How can a small helical protein grip a surface made largely of hydrocarbon side chains, with charged groups scattered among them? That is the problem posed by this mostly helical site on a cyclic nucleotide-binding domain-containing protein from Betaproteobacteria. Covering nonpolar surface is generally favorable, whereas taking water away from a charge is costly unless a partner is supplied.

The target sequence is: MWILSLLKPDPPLASHFMPGKIHHVPAGCALFEEGDAGDTMYILTHGSAEISSPARAVEPLGPGAIVGELSLVAPGPRPATVKARQDCEFVAVDARSFQDIVRDNPAFALEVMRSLARRLPATPQG

The starting minibinder is: SEEEMERFLKKEYEVFEKTKDPEEQYIIAYLYKFAIYYYRLLGDEEKVKEVEKTLKELEEEIKKRQ

Backbone model:
């Protein structure tokens, strides 16, 4: 959960990242759906959600989960659906916010990349 | 750290060489795009050029496999 600590307000440098980027998604509603246009990454900060696509089984998401990160480096439709199981809060991280966070904490970029890599099918369970 | 990033990218390159799944190939190319972004923010132009060269090779290989 250390990634969530990077998003907390910290005088004086961190205050512009919070709280204006919180995105509330009610239980049963989608944050985004496969095929949607999108340019923003999200971090689940409260609640529980799930991610799915036609090619993959539903994967549960808890606080600290990163979704939508591909939009930061690749234009195109969302490859998956993210849906709230409970009322959720997500922090929206657009390209500018991503750059600002990484500039102050380079480890954030690697954590986003590790999250993306964990969903690779070729990293099989055996 | 840059050392951790280098190890990460090397590992993913090895996965790219072995995989036949187009989704995995695209994801690994995206990881290289993130790495370029990372090195640009750090101001490490030498690593930017190195990673960009590798990304171009990956993208060309993806195109051939399609």

Nothing here has been tested at the bench: the structures and all changes in binding are a model's predictions. The binder has 66 residues and meets the target with its first two helices. Each round makes one or two replacements in the parent, meaning the best binder so far.

What happens when L31A and F34Y are made together? The modelled interface deteriorates sharply, and the parent stays. In binder helix 2, Leu31 rests against the target's Met113 and Leu116, while Phe34 sits among its Glu69, Leu72, Val73, Phe98, Val112, Met113 and Leu116. The variant cannot be placed reliably, so its contacts are unknown. Alanine may leave a gap, and tyrosine may bury a hydroxyl, but this round cannot separate the two.

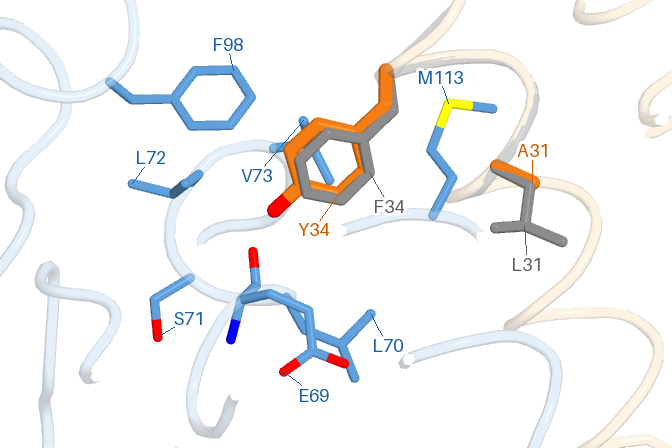
L31A and F34Y laid onto the parent's pose, with old side chains gray, new ones orange, and target residues, including Leu72, Phe98 and Met113, blue. Each close-up shows one of several predicted models, with close polar atoms joined by dashes; the text follows the consensus of the predictions, so the two can differ.

How does the binder fare with L31Y and L41Y? The pair brings a large deterioration in the modelled interface and is dropped. The parent's Leu31 meets target Met113 and Leu116, and its Leu41, farther along helix 2, meets target Val102. No dependable pose emerges for the variant. Tyrosine is bulkier and more polar than leucine, which could matter at either position.

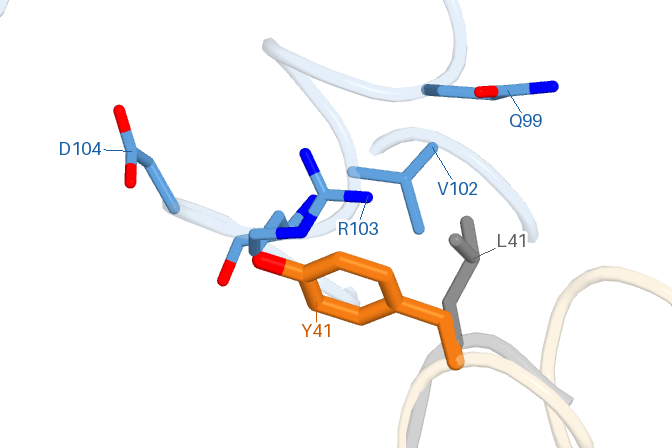
L41Y overlaid on the parent's pose beside target Gln99, Val102, Arg103 and Asp104.

What does E4L do by itself? The modelled interface deteriorates, so Glu4 is retained. This residue of binder helix 1 only grazes the target's Leu110 and Arg114, and with leucine there the binder's placement becomes uncertain. A position so lightly engaged is probably exposed to water, where a polar side chain would be more at home.

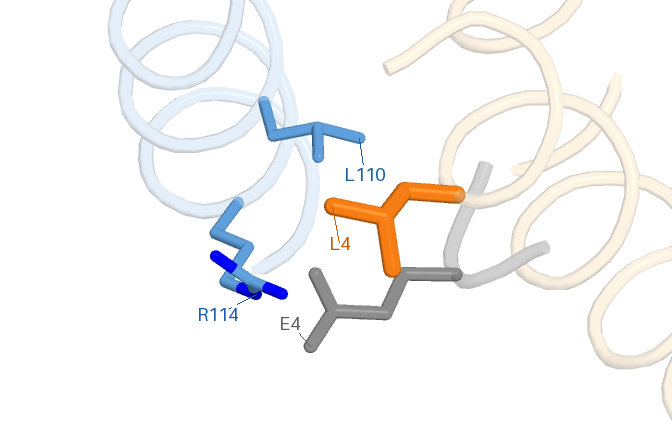
E4L near target Leu110 and Arg114.

What follows from combining E4I with F8Q? The modelled interface deteriorates greatly, and neither is kept. Glu4 is peripheral, but Phe8, a turn along binder helix 1, lies against target Leu110, Met113, Arg114 and Ala117. The variant has no trustworthy pose to inspect. Glutamine is plausibly a poor substitute for that broad nonpolar ring, though another hydrophobic residue at position 4 may contribute.

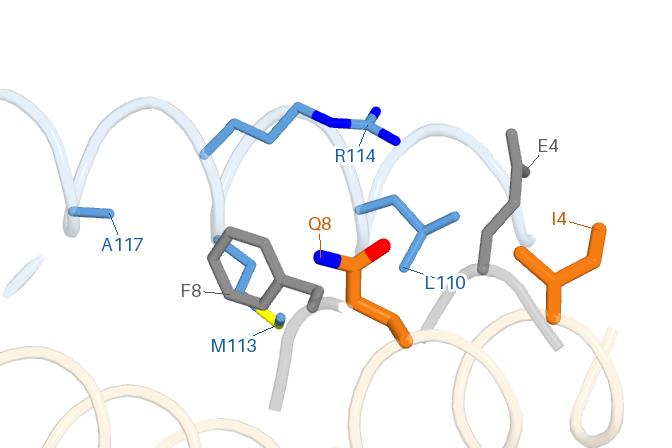
E4I and F8Q with target Leu110, Met113, Arg114 and Ala117.

How does Y38E compare with the parent? Its modelled interface deteriorates, and it is set aside. Tyr38 in binder helix 2 covers the target's Pro106 and Ala109, whereas the glutamate variant finds no convincing position. Neither target side chain can compensate for a negative charge, which suggests why a ring suits them better.

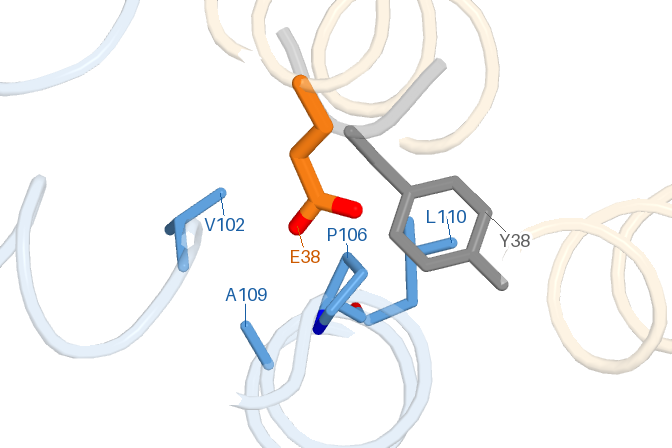
Y38E beside target Val102, Pro106, Ala109 and Leu110.

What is the effect of F34Y alone? The modelled interface deteriorates severely, leaving the parent in place. Binder Phe34 occupies a largely nonpolar pocket that includes target Leu72, Val73, Phe98 and Val112, and adding a single oxygen is enough to make the pose unreliable. The hydroxyl probably lacks either room or a hydrogen-bond partner. This could account for the first round without any harm from L31A.

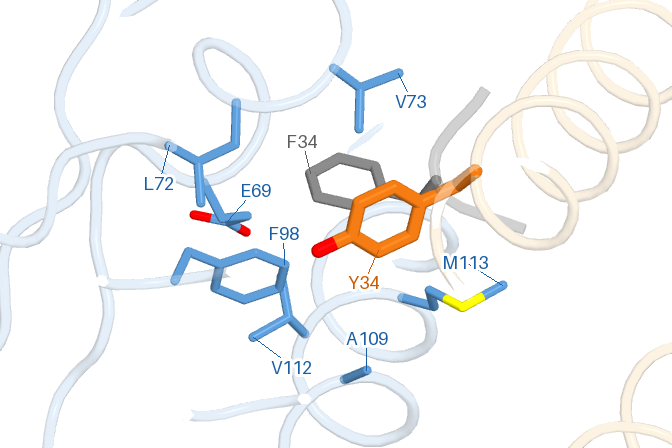
F34Y among target Glu69, Leu72, Val73, Phe98, Val112 and Met113.

Where does I27F lead? It leads to a steep deterioration of the modelled interface and is discarded. Ile27 in binder helix 2 nestles against the target's Leu116 and Leu120; where phenylalanine would sit cannot be said with confidence. Both side chains are hydrophobic, so the likelier difficulty is the size and shape of the ring.

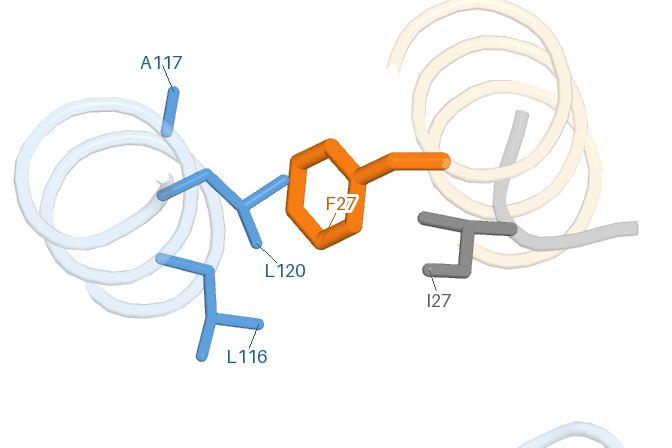
I27F next to target Leu116, Ala117 and Leu120.

What comes of L9A? The modelled interface deteriorates markedly, so leucine stays. Leu9 in binder helix 1 merely brushes target Met113, yet the alanine variant lacks a reliable pose. Target contacts do not explain so large an effect. Leucine may instead help hold the binder's own helices in position.

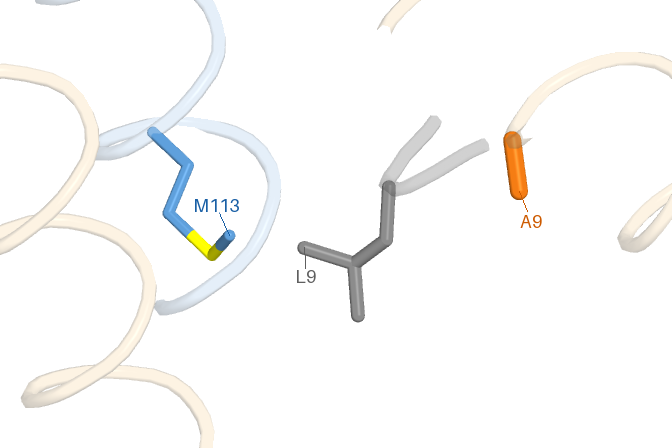
L9A superimposed on the parent's pose near target Met113.

How does the design respond to L41F? The modelled interface improves, and this variant becomes the parent. Where binder Leu41 reaches only target Val102, phenylalanine also reaches Gln99 and Arg103, whose side chains offer nonpolar carbon beneath their polar tips. Elsewhere, binder Leu31 gains contact with target Ala117, and binder Ala35 with target Met113. Wider coverage and a small resettling of helix 2 are plausible reasons.

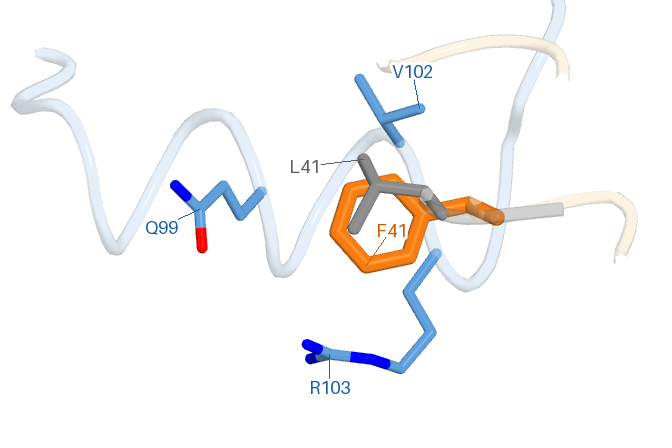
L41F with target Gln99, Val102 and Arg103.

What do Y30M and Y37L do to this parent? They make the modelled interface deteriorate sharply, and both are dropped. In binder helix 2, Tyr30 spans target Leu70, Val73 and Ala74, and Tyr37 lies on target Phe98 and Gln99. With both rings gone, the binder's position is in doubt. Lost packing could be responsible, but neither replacement is tested alone.

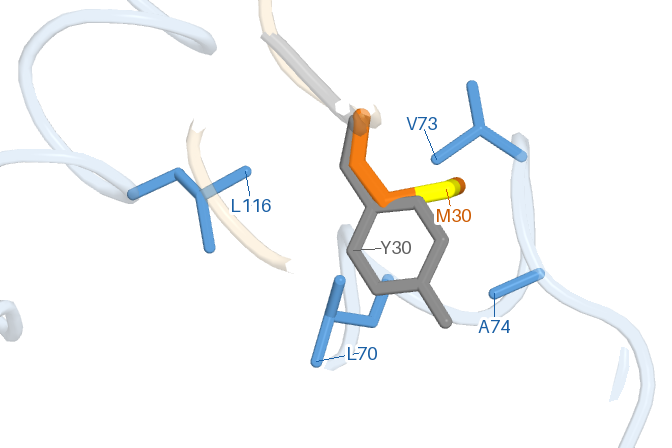
Y30M laid onto the parent's pose by target Leu70, Val73, Ala74 and Leu116.

What happens with E12Q and Y37I? Together they improve the modelled interface and are carried forward. Position 12 in binder helix 1 skims target Ala117 and Leu120 before and after losing its charge. Binder Ile37 keeps tyrosine's contact with target Phe98 but not with Gln99, and the contacts recently gained by binder Leu31 and Ala35 disappear. These changes do not explain the gain, although they show that position 37 can do without a ring.

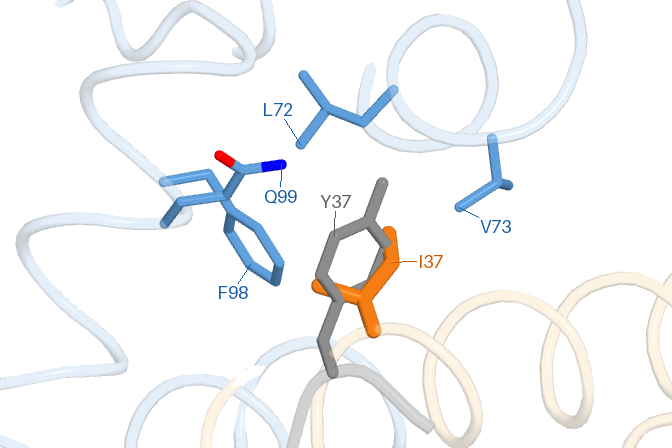
Y37I near target Leu72, Val73, Phe98 and Gln99.

How do F34L and A35S work out? The modelled interface deteriorates heavily, and the parent stands. Binder Phe34 fills the pocket around target Phe98 and Val112, while neighboring Ala35 makes only glancing contact with target Met113. The variant's pose is too uncertain to read. Leucine may underfill the pocket, and serine, more polar and less helix-favoring than alanine, may add its own cost.

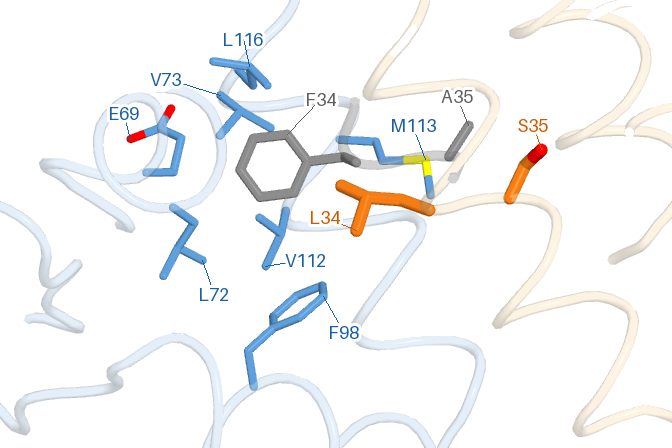
F34L and A35S amid target Leu72, Val73, Phe98, Val112, Met113 and Leu116.

What results from K33R with F41I? The result is an improved modelled interface and a new parent. In binder helix 2, Arg33 preserves lysine's packing against target Val73 and adds a hydrogen bond to that residue's backbone. Binder Ile41 touches target Gln99, Val102 and Arg103, whereas Phe41 in the outgoing parent holds only Val102 and Arg103. The hydrogen bond, the fit of the branched side chain, or both may be responsible.

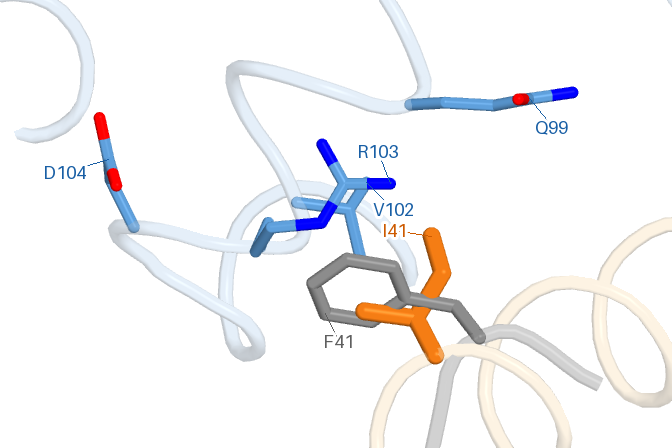
F41I beside target Gln99, Val102, Arg103 and Asp104.

What difference do Y30E and L31F make? The modelled interface deteriorates greatly, so neither is adopted. Binder Glu30 still meets target Leu70 and Val73 but loses Ala74, while binder Phe31 adds target Leu120 to Met113, Leu116 and Ala117. The binder also loses its Arg33 hydrogen bond and the contacts of Ile27 with target Arg119 and Ile28 with target Leu120. A charge against nonpolar surface, or a ring displacing its neighbors, could outweigh the added contact.

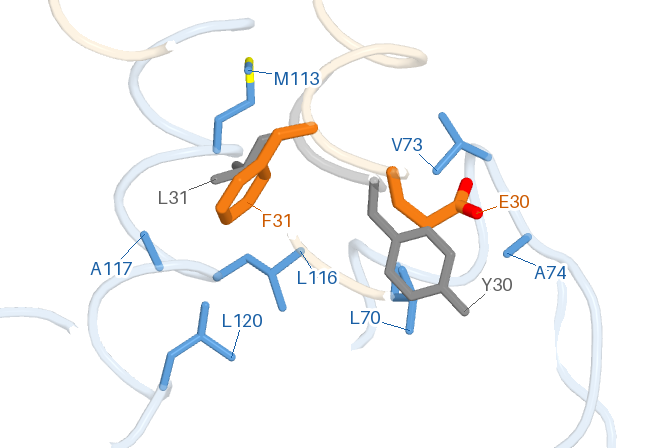
Y30E and L31F with target Leu70, Val73, Ala74, Met113, Leu116 and Leu120.

How does the parent take E4Q and Q12H? The modelled interface is essentially unchanged, and the parent is kept. By this stage binder Glu4 rests on target Leu110 and forms a salt bridge with target Arg114; glutamine retains only a light touch on Leu110. Binder His12, like Gln12, hardly reaches target Ala117 and Leu120. Unless the replacements offset each other, the salt bridge seems to add little, and polarity may matter more than charge at position 4.

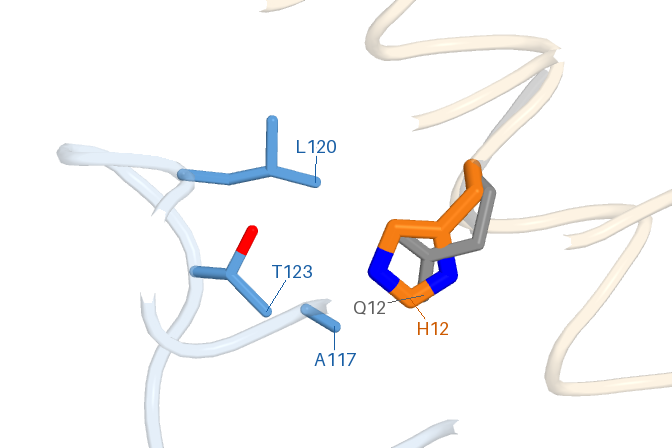
Q12H near target Ala117, Leu120 and Thr123.

What do A35W and I41Q bring? They bring a severe deterioration of the modelled interface and are set aside. Binder Trp35 presses on target Met113, which alanine scarcely reaches, but binder Met5 loses its contact with that residue. Binder Gln41 keeps isoleucine's target neighbors, Gln99, Val102 and Arg103. Tryptophan may crowd the space around Met113, and a polar amide may be a poorer cover for Val102.

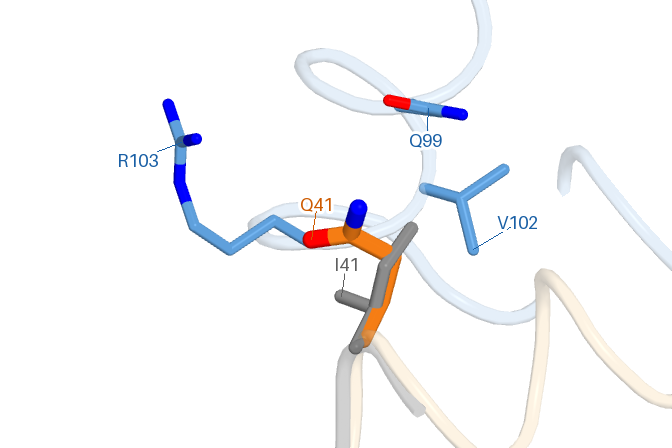
I41Q against target Gln99, Val102 and Arg103.

What is the outcome of K11R with A35L? The modelled interface deteriorates by a wide margin, and the parent remains. Lys11 in binder helix 1 touches the target's terminal Gly126, while arginine makes no lasting target contact. Binder Leu35 engages target Met113 more fully than alanine does. As with tryptophan, crowding at position 35 is a reasonable suspicion, but K11R cannot be excluded.

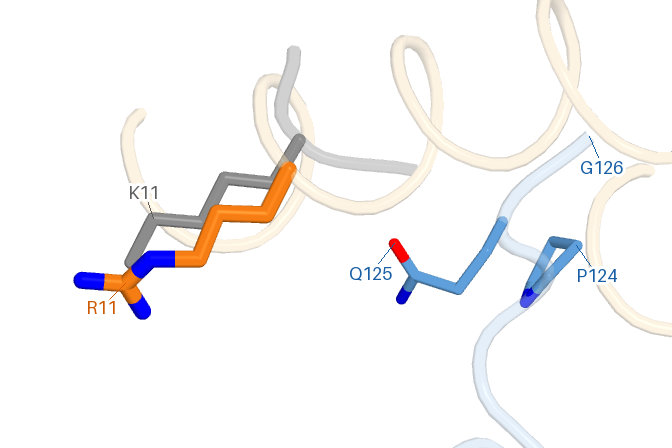
K11R beside target Pro124, Gln125 and Gly126.

How do V15S and E24R affect the design? The modelled interface holds about level, and the pair is not carried forward. In binder helix 1, serine gives up Val15's contact with target Pro121. In helix 2, Arg24 keeps Glu24's contact with target Leu120 but also leaves Pro121. Binder Ile27 trades target Arg119 for Leu70, and binder Ile28 loses target Leu120. Tolerance of all this, including a charge reversal, suggests an adaptable edge.

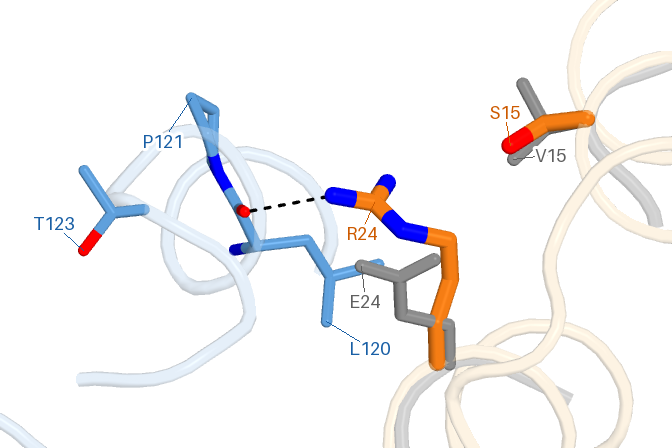
V15S and E24R with target Leu120, Pro121 and Thr123.

The best design overall differs from the start by E12Q, K33R, Y37I and L41I, and its modelled interface is greatly improved and confidently placed. Its sequence is: SEEEMERFLKKQYEVFEKTKDPEEQYIIAYLYRFAIIYYRILGDEEKVKEVEKTLKELEEEIKKRQ

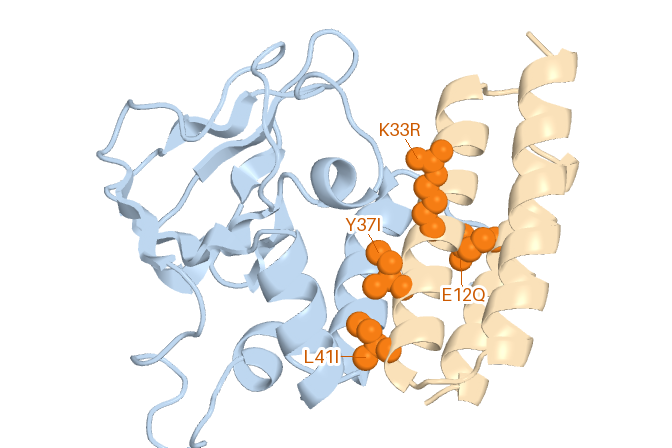
The whole final complex, with the target pale blue, the binder pale orange, and the side chains that differ from the start as orange spheres.

For this target, the predictions favor a closely fitted hydrophobic face on binder helix 2. Its clearest requirement is phenylalanine at position 34, in the pocket lined by target Leu72, Val73, Phe98 and Val112. Ile27 is preferred to a larger ring beside target Leu116 and Leu120, and Tyr38 to an acid over target Pro106 and Ala109. On binder helix 1, Leu9 matters despite little target contact, and position 4 appears best left polar. The binder's aromatic Phe8 and Tyr30, aliphatic Leu31 and small Ala35 also look worth preserving, though that evidence comes only from paired replacements.

Around this core, the predictions favor a hydrophobic residue at binder position 41 that reaches across target Gln99, Val102 and Arg103. Isoleucine at 37 against target Phe98 and arginine at 33, hydrogen-bonded to the backbone of target Val73, each belong to an improving pair, while binder positions 12, 15 and 24 appear more permissive. The changes to avoid for predicted binding are polar groups on the nonpolar face, extra bulk near target Met113 and Leu116, and trimming side chains that may support the binder's fold.